# Nanobody swaps against a TIGR02450 family Trp-rich protein

Target, a TIGR02450 family Trp-rich protein from Gammaproteobacteria: MSQIEPSAAGCPPNRFNPRKLRLSKWTARQPRNREKHFLVVELLEDEAGNLLAVELQAVYSGRSQCLDWRELRDGARWRMGWH

Starting nanobody: QVQLVESGGGLVQPGGSLRLSCVASGFNESDYTFSEYGWFRQAPGKEREGLSRITTSDSGVTSYSDSVKGRFTISRDNAKNTVYLQMNSLKPEDTAVYYCARTVIPRSTRKAKDYWGQGTQVTVSS

Co-folded model of the target and the binder:
Amino acid sequence: MSQIEPSAAGCPPNRFNPRKLRLSKWTARQPRNREKHFLVVELLEDEAGNLLAVELQAVYSGRSQCLDWRELRDGARWRMGWH
Amino acid sequence: QVQLVESGGGLVQPGGSLRLSCVASGFNESDYTFSEYGWFRQAPGKEREGLSRITTSDSGVTSYSDSVKGRFTISRDNAKNTVYLQMNSLKPEDTAVYYCARTVIPRSTRKAKDYWGQGTQVTVSS
Repeated sequence: MSQIEPSAAGCPPNRFNPRKLRLSKWTARQPRNREKHFLVVELLEDEAGNLLAVELQAVYSGRSQCLDWRELRDGARWRMGWH
Repeated sequence: QVQLVESGGGLVQPGGSLRLSCVASGFNESDYTFSEYGWFRQAPGKEREGLSRITTSDSGVTSYSDSVKGRFTISRDNAKNTVYLQMNSLKPEDTAVYYCARTVIPRSTRKAKDYWGQGTQVTVSS
């Protein structure tokens, strides 16, 4: 386990198969702009076919952002499911 | 015109340190929904090896290969469009040409595209 992806106290790392992230549901633990609930709408790969990023769409606004899929492992920022 | 230019290579004794720089120019940052920089190296007769990466978002997510973890540190200066590789505790086995790379995902195409620098030589020898 990489030491650059620390778990916060009381928020263990999220565990998942990155290849199965499409359509997964996520909750931001620190919502911004009233955007709390998200859906992974797409997986984005580099030119070699390695998973690079996910497109995360806010349910409230429909706004999308792309982020490194490894950020979803941070349980202090993200929680699996809509809560 | 998109360009990545590495600098800071050279000859260093075992146990020494070097700091590589990679200056990016010609990228239109508003075009991209995702981007990251990476450092790679290639020694003669060997395949190119990924060493470290850093995303350009505020989060600045980093990763390291096992071969350099604890000895090398990637960082970036957004104001200067520059990414660095601090290399400590250098060994003869670190001798290679070091490459900066950038991967972007344009908002319009949503297909990743890789750009490469021309490389800078690092030689670790007595």

The target site spans strands (E42, L44, E45, L52, A53, E55, C66, D68), helical residues (R70, E71) and loops (D46, E47, R77), mixing nonpolar side chains with many acidic ones. All structures and outcomes here are computed rather than measured. Nanobody numbering is sequential.

The starting design is the current lead until a candidate outranks it. Its F34 (CDR1) and I105 (CDR3) cover nonpolar target residues, while its R53 (CDR2) and R110 (CDR3) form salt bridges.

## T33D and F34N

What do T33D and F34N do in CDR1? The predicted effect is strongly negative. In the current lead, T33 touches target C66, and F34 lies against target L52, A53, C66, L67 and D68. The candidate cannot be placed reliably. Trading a ring for a polar amide and adding an acid near an acidic surface could both contribute.

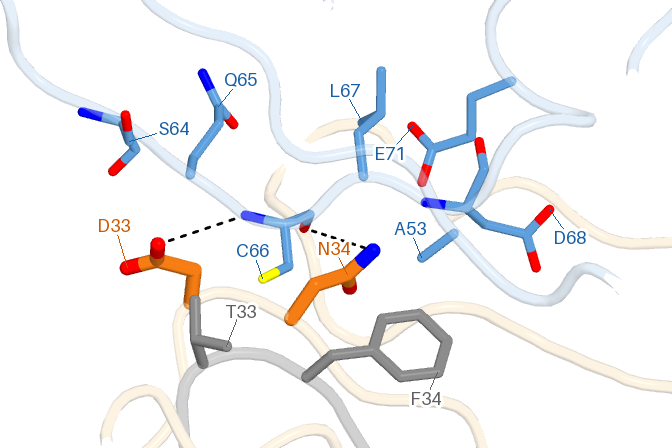
T33D and F34N with target A53, C66, L67 and D68, showing old side chains in gray, new ones in orange and target residues in blue. Only one of the repeated predictions is pictured each time, with dashes for its possible hydrogen bonds; the description keeps to bonds found in a majority of the models.

## I105L

How does the CDR3 swap I105L fare? It ranks far worse. I105 rests against target L44 and L52, but with leucine no dependable binding arrangement emerges. Since the two side chains share size and nonpolar character, the position of the branch probably matters.

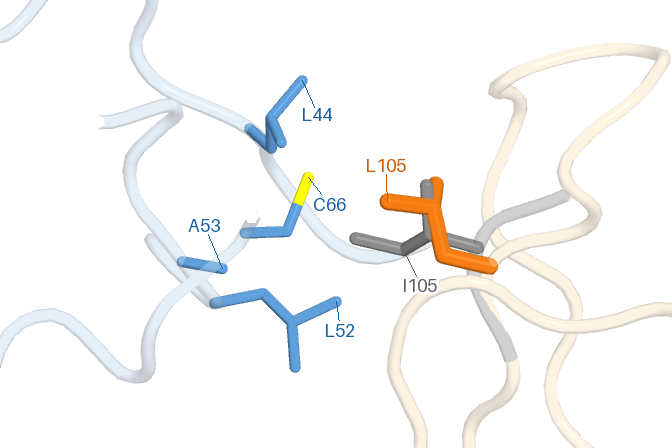
I105L with target L44, L52, A53 and C66.

## R53N and I105A

What follows from R53N with I105A? The modelled interface deteriorates sharply, leaving the nanobody's placement uncertain. Asparagine lacks the charge behind R53's salt bridge to target D68, and alanine offers target L44 and L52 much less surface than isoleucine. Either loss might be responsible.

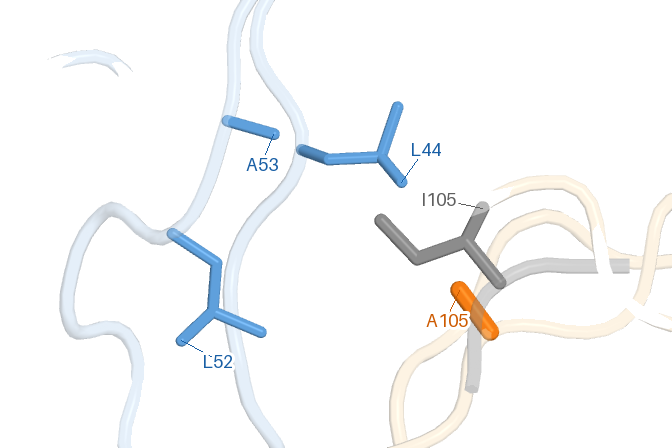
I105A with target L44, L52 and A53.

## F34T and K113V

How do F34T and K113V compare with the current lead? The candidate is far inferior by the score and has no trustworthy pose. K113 in CDR3 only grazes target E47, whereas F34 covers a broad patch including target L52 and C66. The missing ring is the likelier cause, though it is not tested alone.

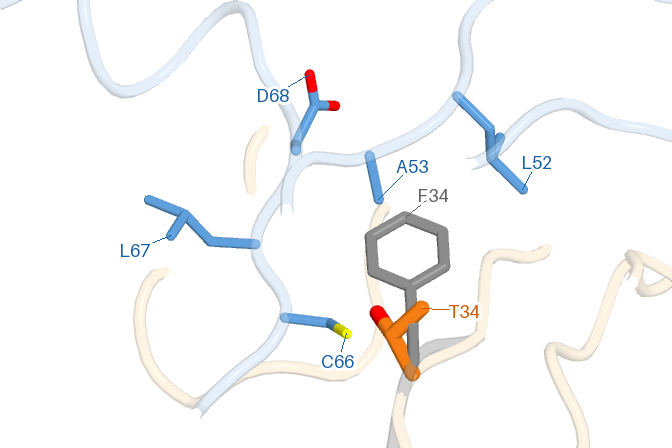
F34T laid onto the earlier design's pose, with target L52, A53, C66, L67 and D68.

## T55K and T62Y

What happens when CDR2 takes T55K and T62Y? The pair is expected to hurt greatly. T55 sits against target D68, while T62 has no consistent partner. Lysine might seem suited to that acid, yet no reliable complex results. Perhaps the larger side chains are hard to accommodate.

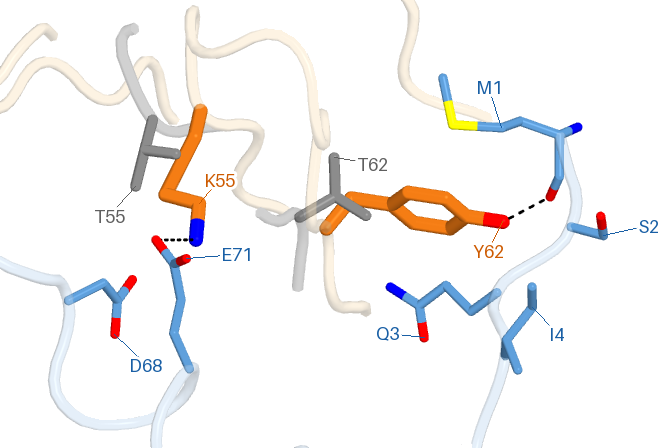
T55K and T62Y with target M1 to I4, D68 and E71.

## R53Q and D114K

Where do R53Q and D114K leave the design? It ranks worse. Q53 gives up the salt bridge to target D68 and touches target M1 instead. In CDR3, D114 makes a backbone hydrogen bond to target E47 despite their like charges, while K114 holds no steady contact. Removing that repulsion apparently does not offset the losses.

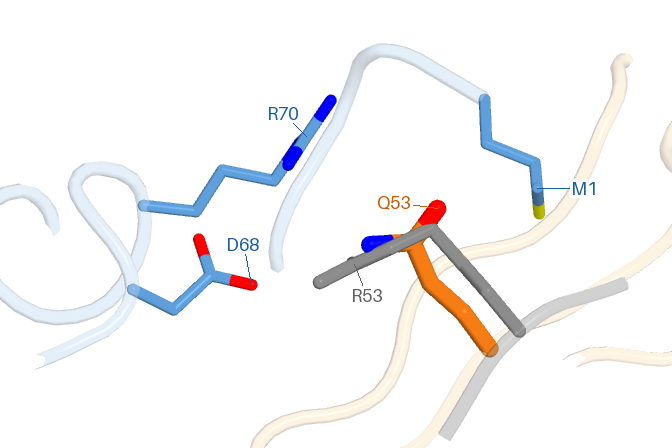
R53Q with target M1, D68 and R70.

## F34W and S59T

What is the effect of F34W with S59T? The ranking is essentially unchanged, and neither swap is kept. W34 retains target L52, A53 and C66 but loses L67 and D68. T59 preserves serine's hydrogen bonds to target E71 and R77 and adds packing against E71. Elsewhere, binder I105 leaves target L52, and binder D114 stops resting on target E47. Another aromatic ring seems tolerable at position 34.

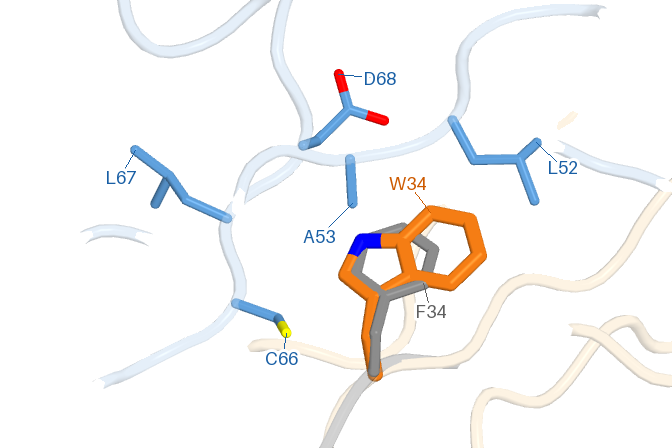
F34W with target L52, A53, C66, L67 and D68.

## R53G and T62S

How does CDR2 respond to R53G and T62S? The predicted effect is heavily negative, with no credible placement. Glycine removes the salt bridge to target D68 and may loosen the loop. T62 has no regular target contact to lose, so suspicion falls mainly on R53G.

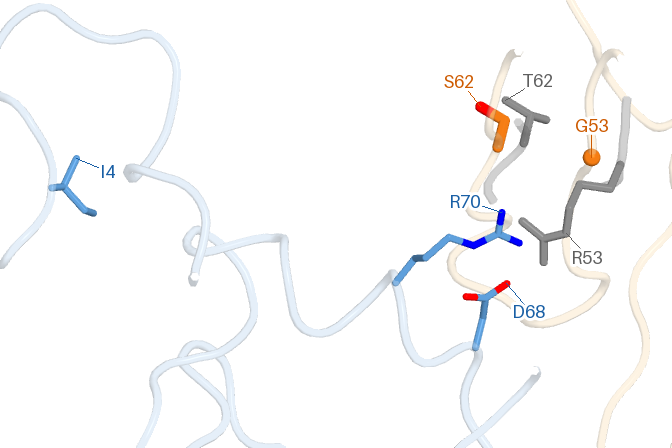
R53G and T62S with target I4, D68 and R70.

## T33I and T55S

What comes of T33I with T55S? The modelled interface improves, and this candidate becomes the current lead. Like the threonines before them, I33 touches target C66 and S55 touches target D68. Binder R53 now leans on target R70, and binder S57 gains a hydrogen bond to target E71. Binder S59 loses its bond to target R77, and binder D114 its packing against target E47. Isoleucine may suit the nonpolar cysteine, or the smaller serine may let CDR2 settle differently.

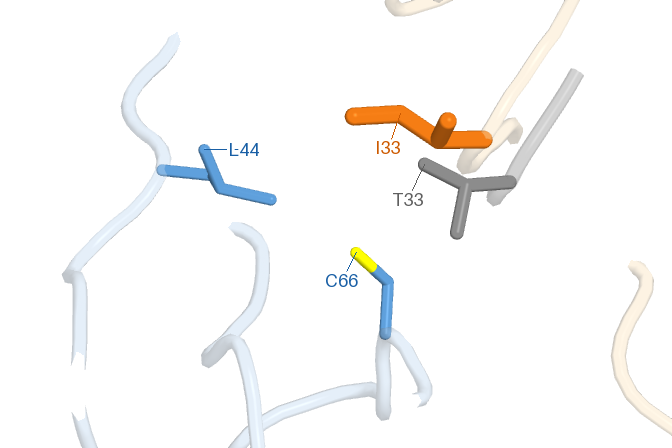
T33I with target L44 and C66.

## S59V

How does S59V perform in CDR2? It is superior by the score and joins the current lead. Serine's hydrogen bond to target E71 gives way to valine packing against that residue, plausibly along its carbon stem. New hydrogen bonds link binder S55 to target D68 and binder framework residue S63 to target R70, suggesting a better-seated loop.

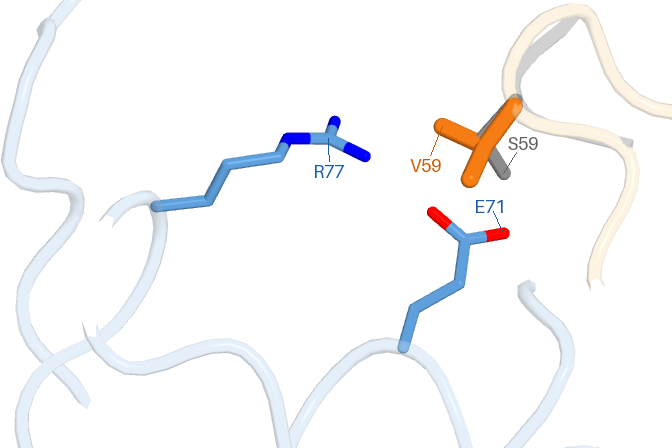
S59V with target E71 and R77.

## F34I and R110L

What do F34I and R110L do together? They are expected to hurt badly, and the binding geometry becomes uncertain. In the current lead, F34 meets target L52, A53 and D68, and R110 forms salt bridges with target E42 and E55. Leucine cannot pair with those acids, and isoleucine may be a poor substitute for a flat ring.

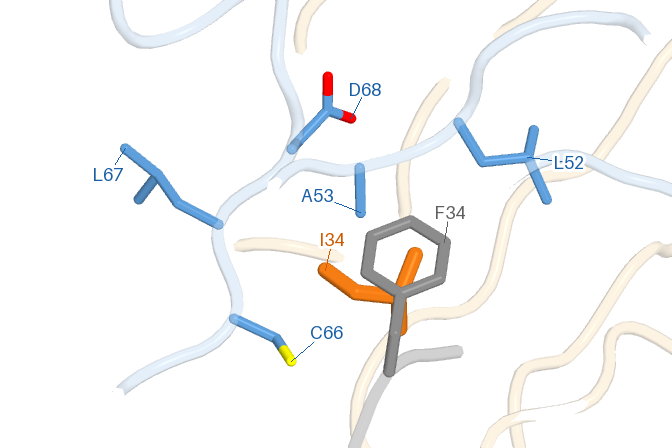
F34I with target L52, A53, C66, L67 and D68.

## F34I and S57F

What if F34I comes with S57F? This candidate ranks far worse and cannot be positioned with confidence. It removes the ring lying against target L52, A53 and D68, and puts a bulky group where S57 hydrogen-bonds to target E71. The two effects cannot be separated.

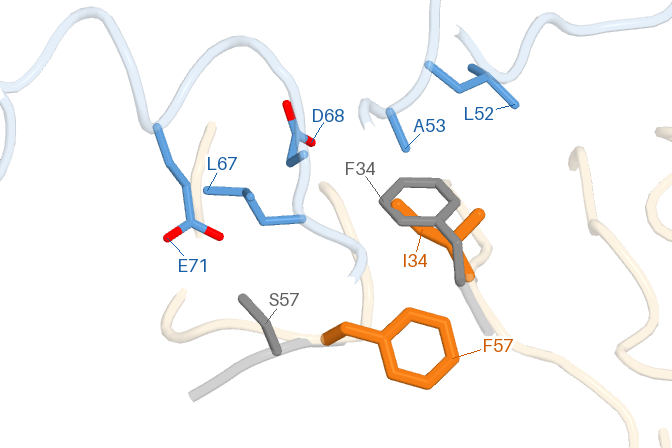
F34I and S57F with target L52, A53, D68 and E71.

## I33T and R110N

How do I33T and R110N fare? The predicted effect is negative. The restored T33 still touches target C66, but N110 only brushes target L44 and E55, without arginine's salt bridges to target E42 and E55. Lost charge pairing is a plausible cause, although the reversion may contribute.

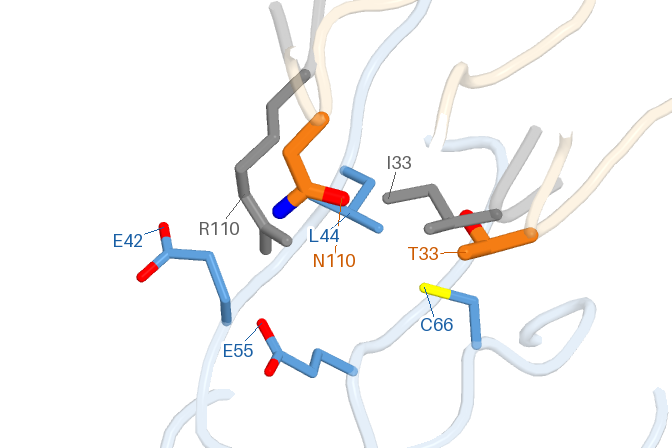
I33T and R110N with target E42, L44, E55 and C66.

## K113Y

What does K113Y do in CDR3? The candidate is inferior by the score. Neither side chain steadily touches the target, so direct contacts do not explain this. Binder S63 loses its hydrogen bond to target R70, and binder R110 its salt bridge to target E42, suggesting an indirect effect.

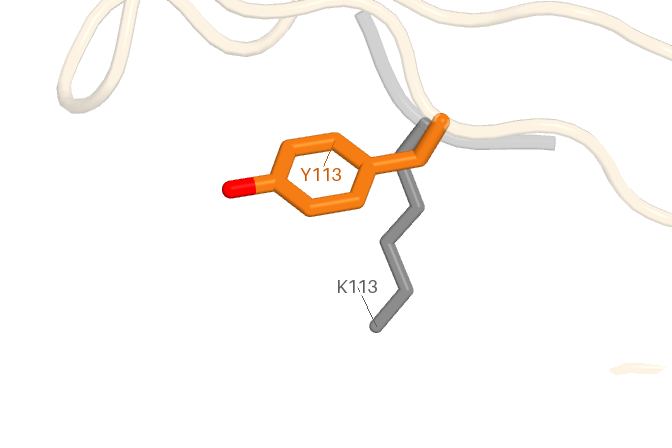
K113Y, with no target residue near enough to draw.

## S57G and D114R

Where do S57G and D114R place the candidate? It ranks better, and both swaps enter the current lead. D114 has no stable partner by this stage, whereas R114 forms a salt bridge with target D46. G57 gives up the hydrogen bond to target E71, and binder E36 is no longer close to the like charge of target D68. The new bridge may drive the gain, but neither swap is isolated.

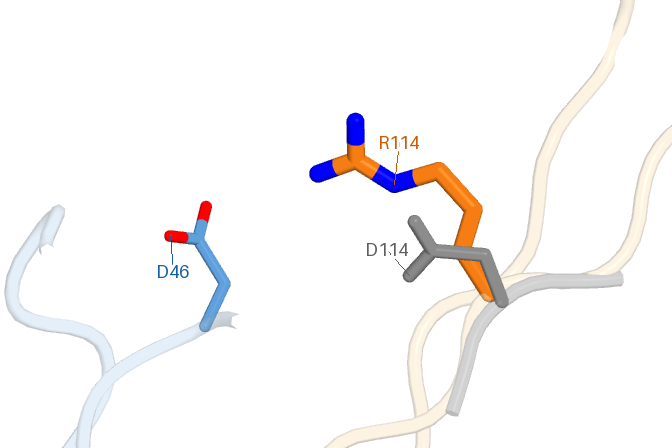
D114R with target D46.

## I33F and A112R

What results from I33F with A112R? The modelled interface deteriorates severely, and no convincing pose remains. I33 contacts target C66, and A112 in CDR3 sits against target D46. Both replacements are larger, so crowding could outweigh any attraction between arginine and the acidic loop.

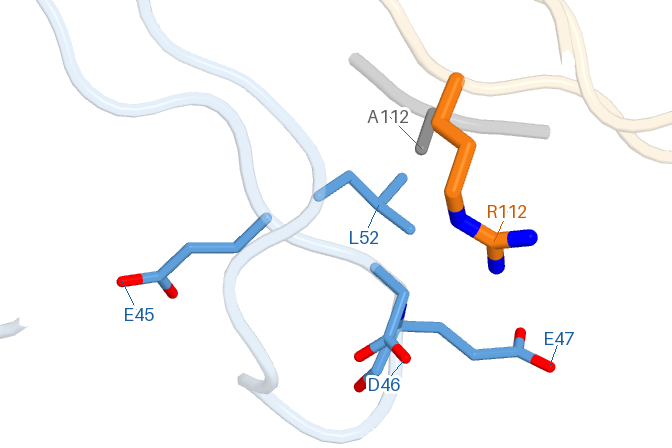
A112R with target E45, D46, E47 and L52.

## The resulting design

The best design overall carries T33I, T55S, S57G, S59V and D114R. It ranks far better than the start, and its interface is predicted with confidence.

Final nanobody: QVQLVESGGGLVQPGGSLRLSCVASGFNESDYIFSEYGWFRQAPGKEREGLSRISTGDVGVTSYSDSVKGRFTISRDNAKNTVYLQMNSLKPEDTAVYYCARTVIPRSTRKAKRYWGQGTQVTVSS

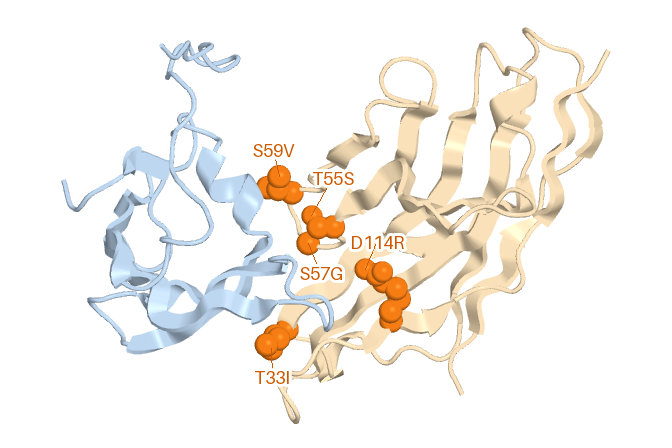
The whole final complex, with the target pale blue, the binder pale orange and side chains that differ from the start as orange spheres.

## What this target wants from a binder

The predictions favor well-fitted nonpolar groups on the target's strands: an aromatic ring at binder position 34 against target L52 and A53, and isoleucine at 105 against target L44 and L52. In CDR2, they prefer valine to serine at 59, beside target E71. Binder I33 at target C66 and binder S55 at target D68 are favored as a pair.

They also favor arginines that reach particular acids: binder R53 to target D68, R110 to target E55, and R114 to target D46. This evidence comes from paired swaps. Positive charge alone seems insufficient, since candidates containing T55K, A112R or D114K all rank lower.

The modelled results argue against nonaromatic residues at binder position 34, even the conservative leucine at 105, tyrosine at 113, and removing R53 or R110. More tentatively, they discourage bulky replacements for binder I33, S55 and A112.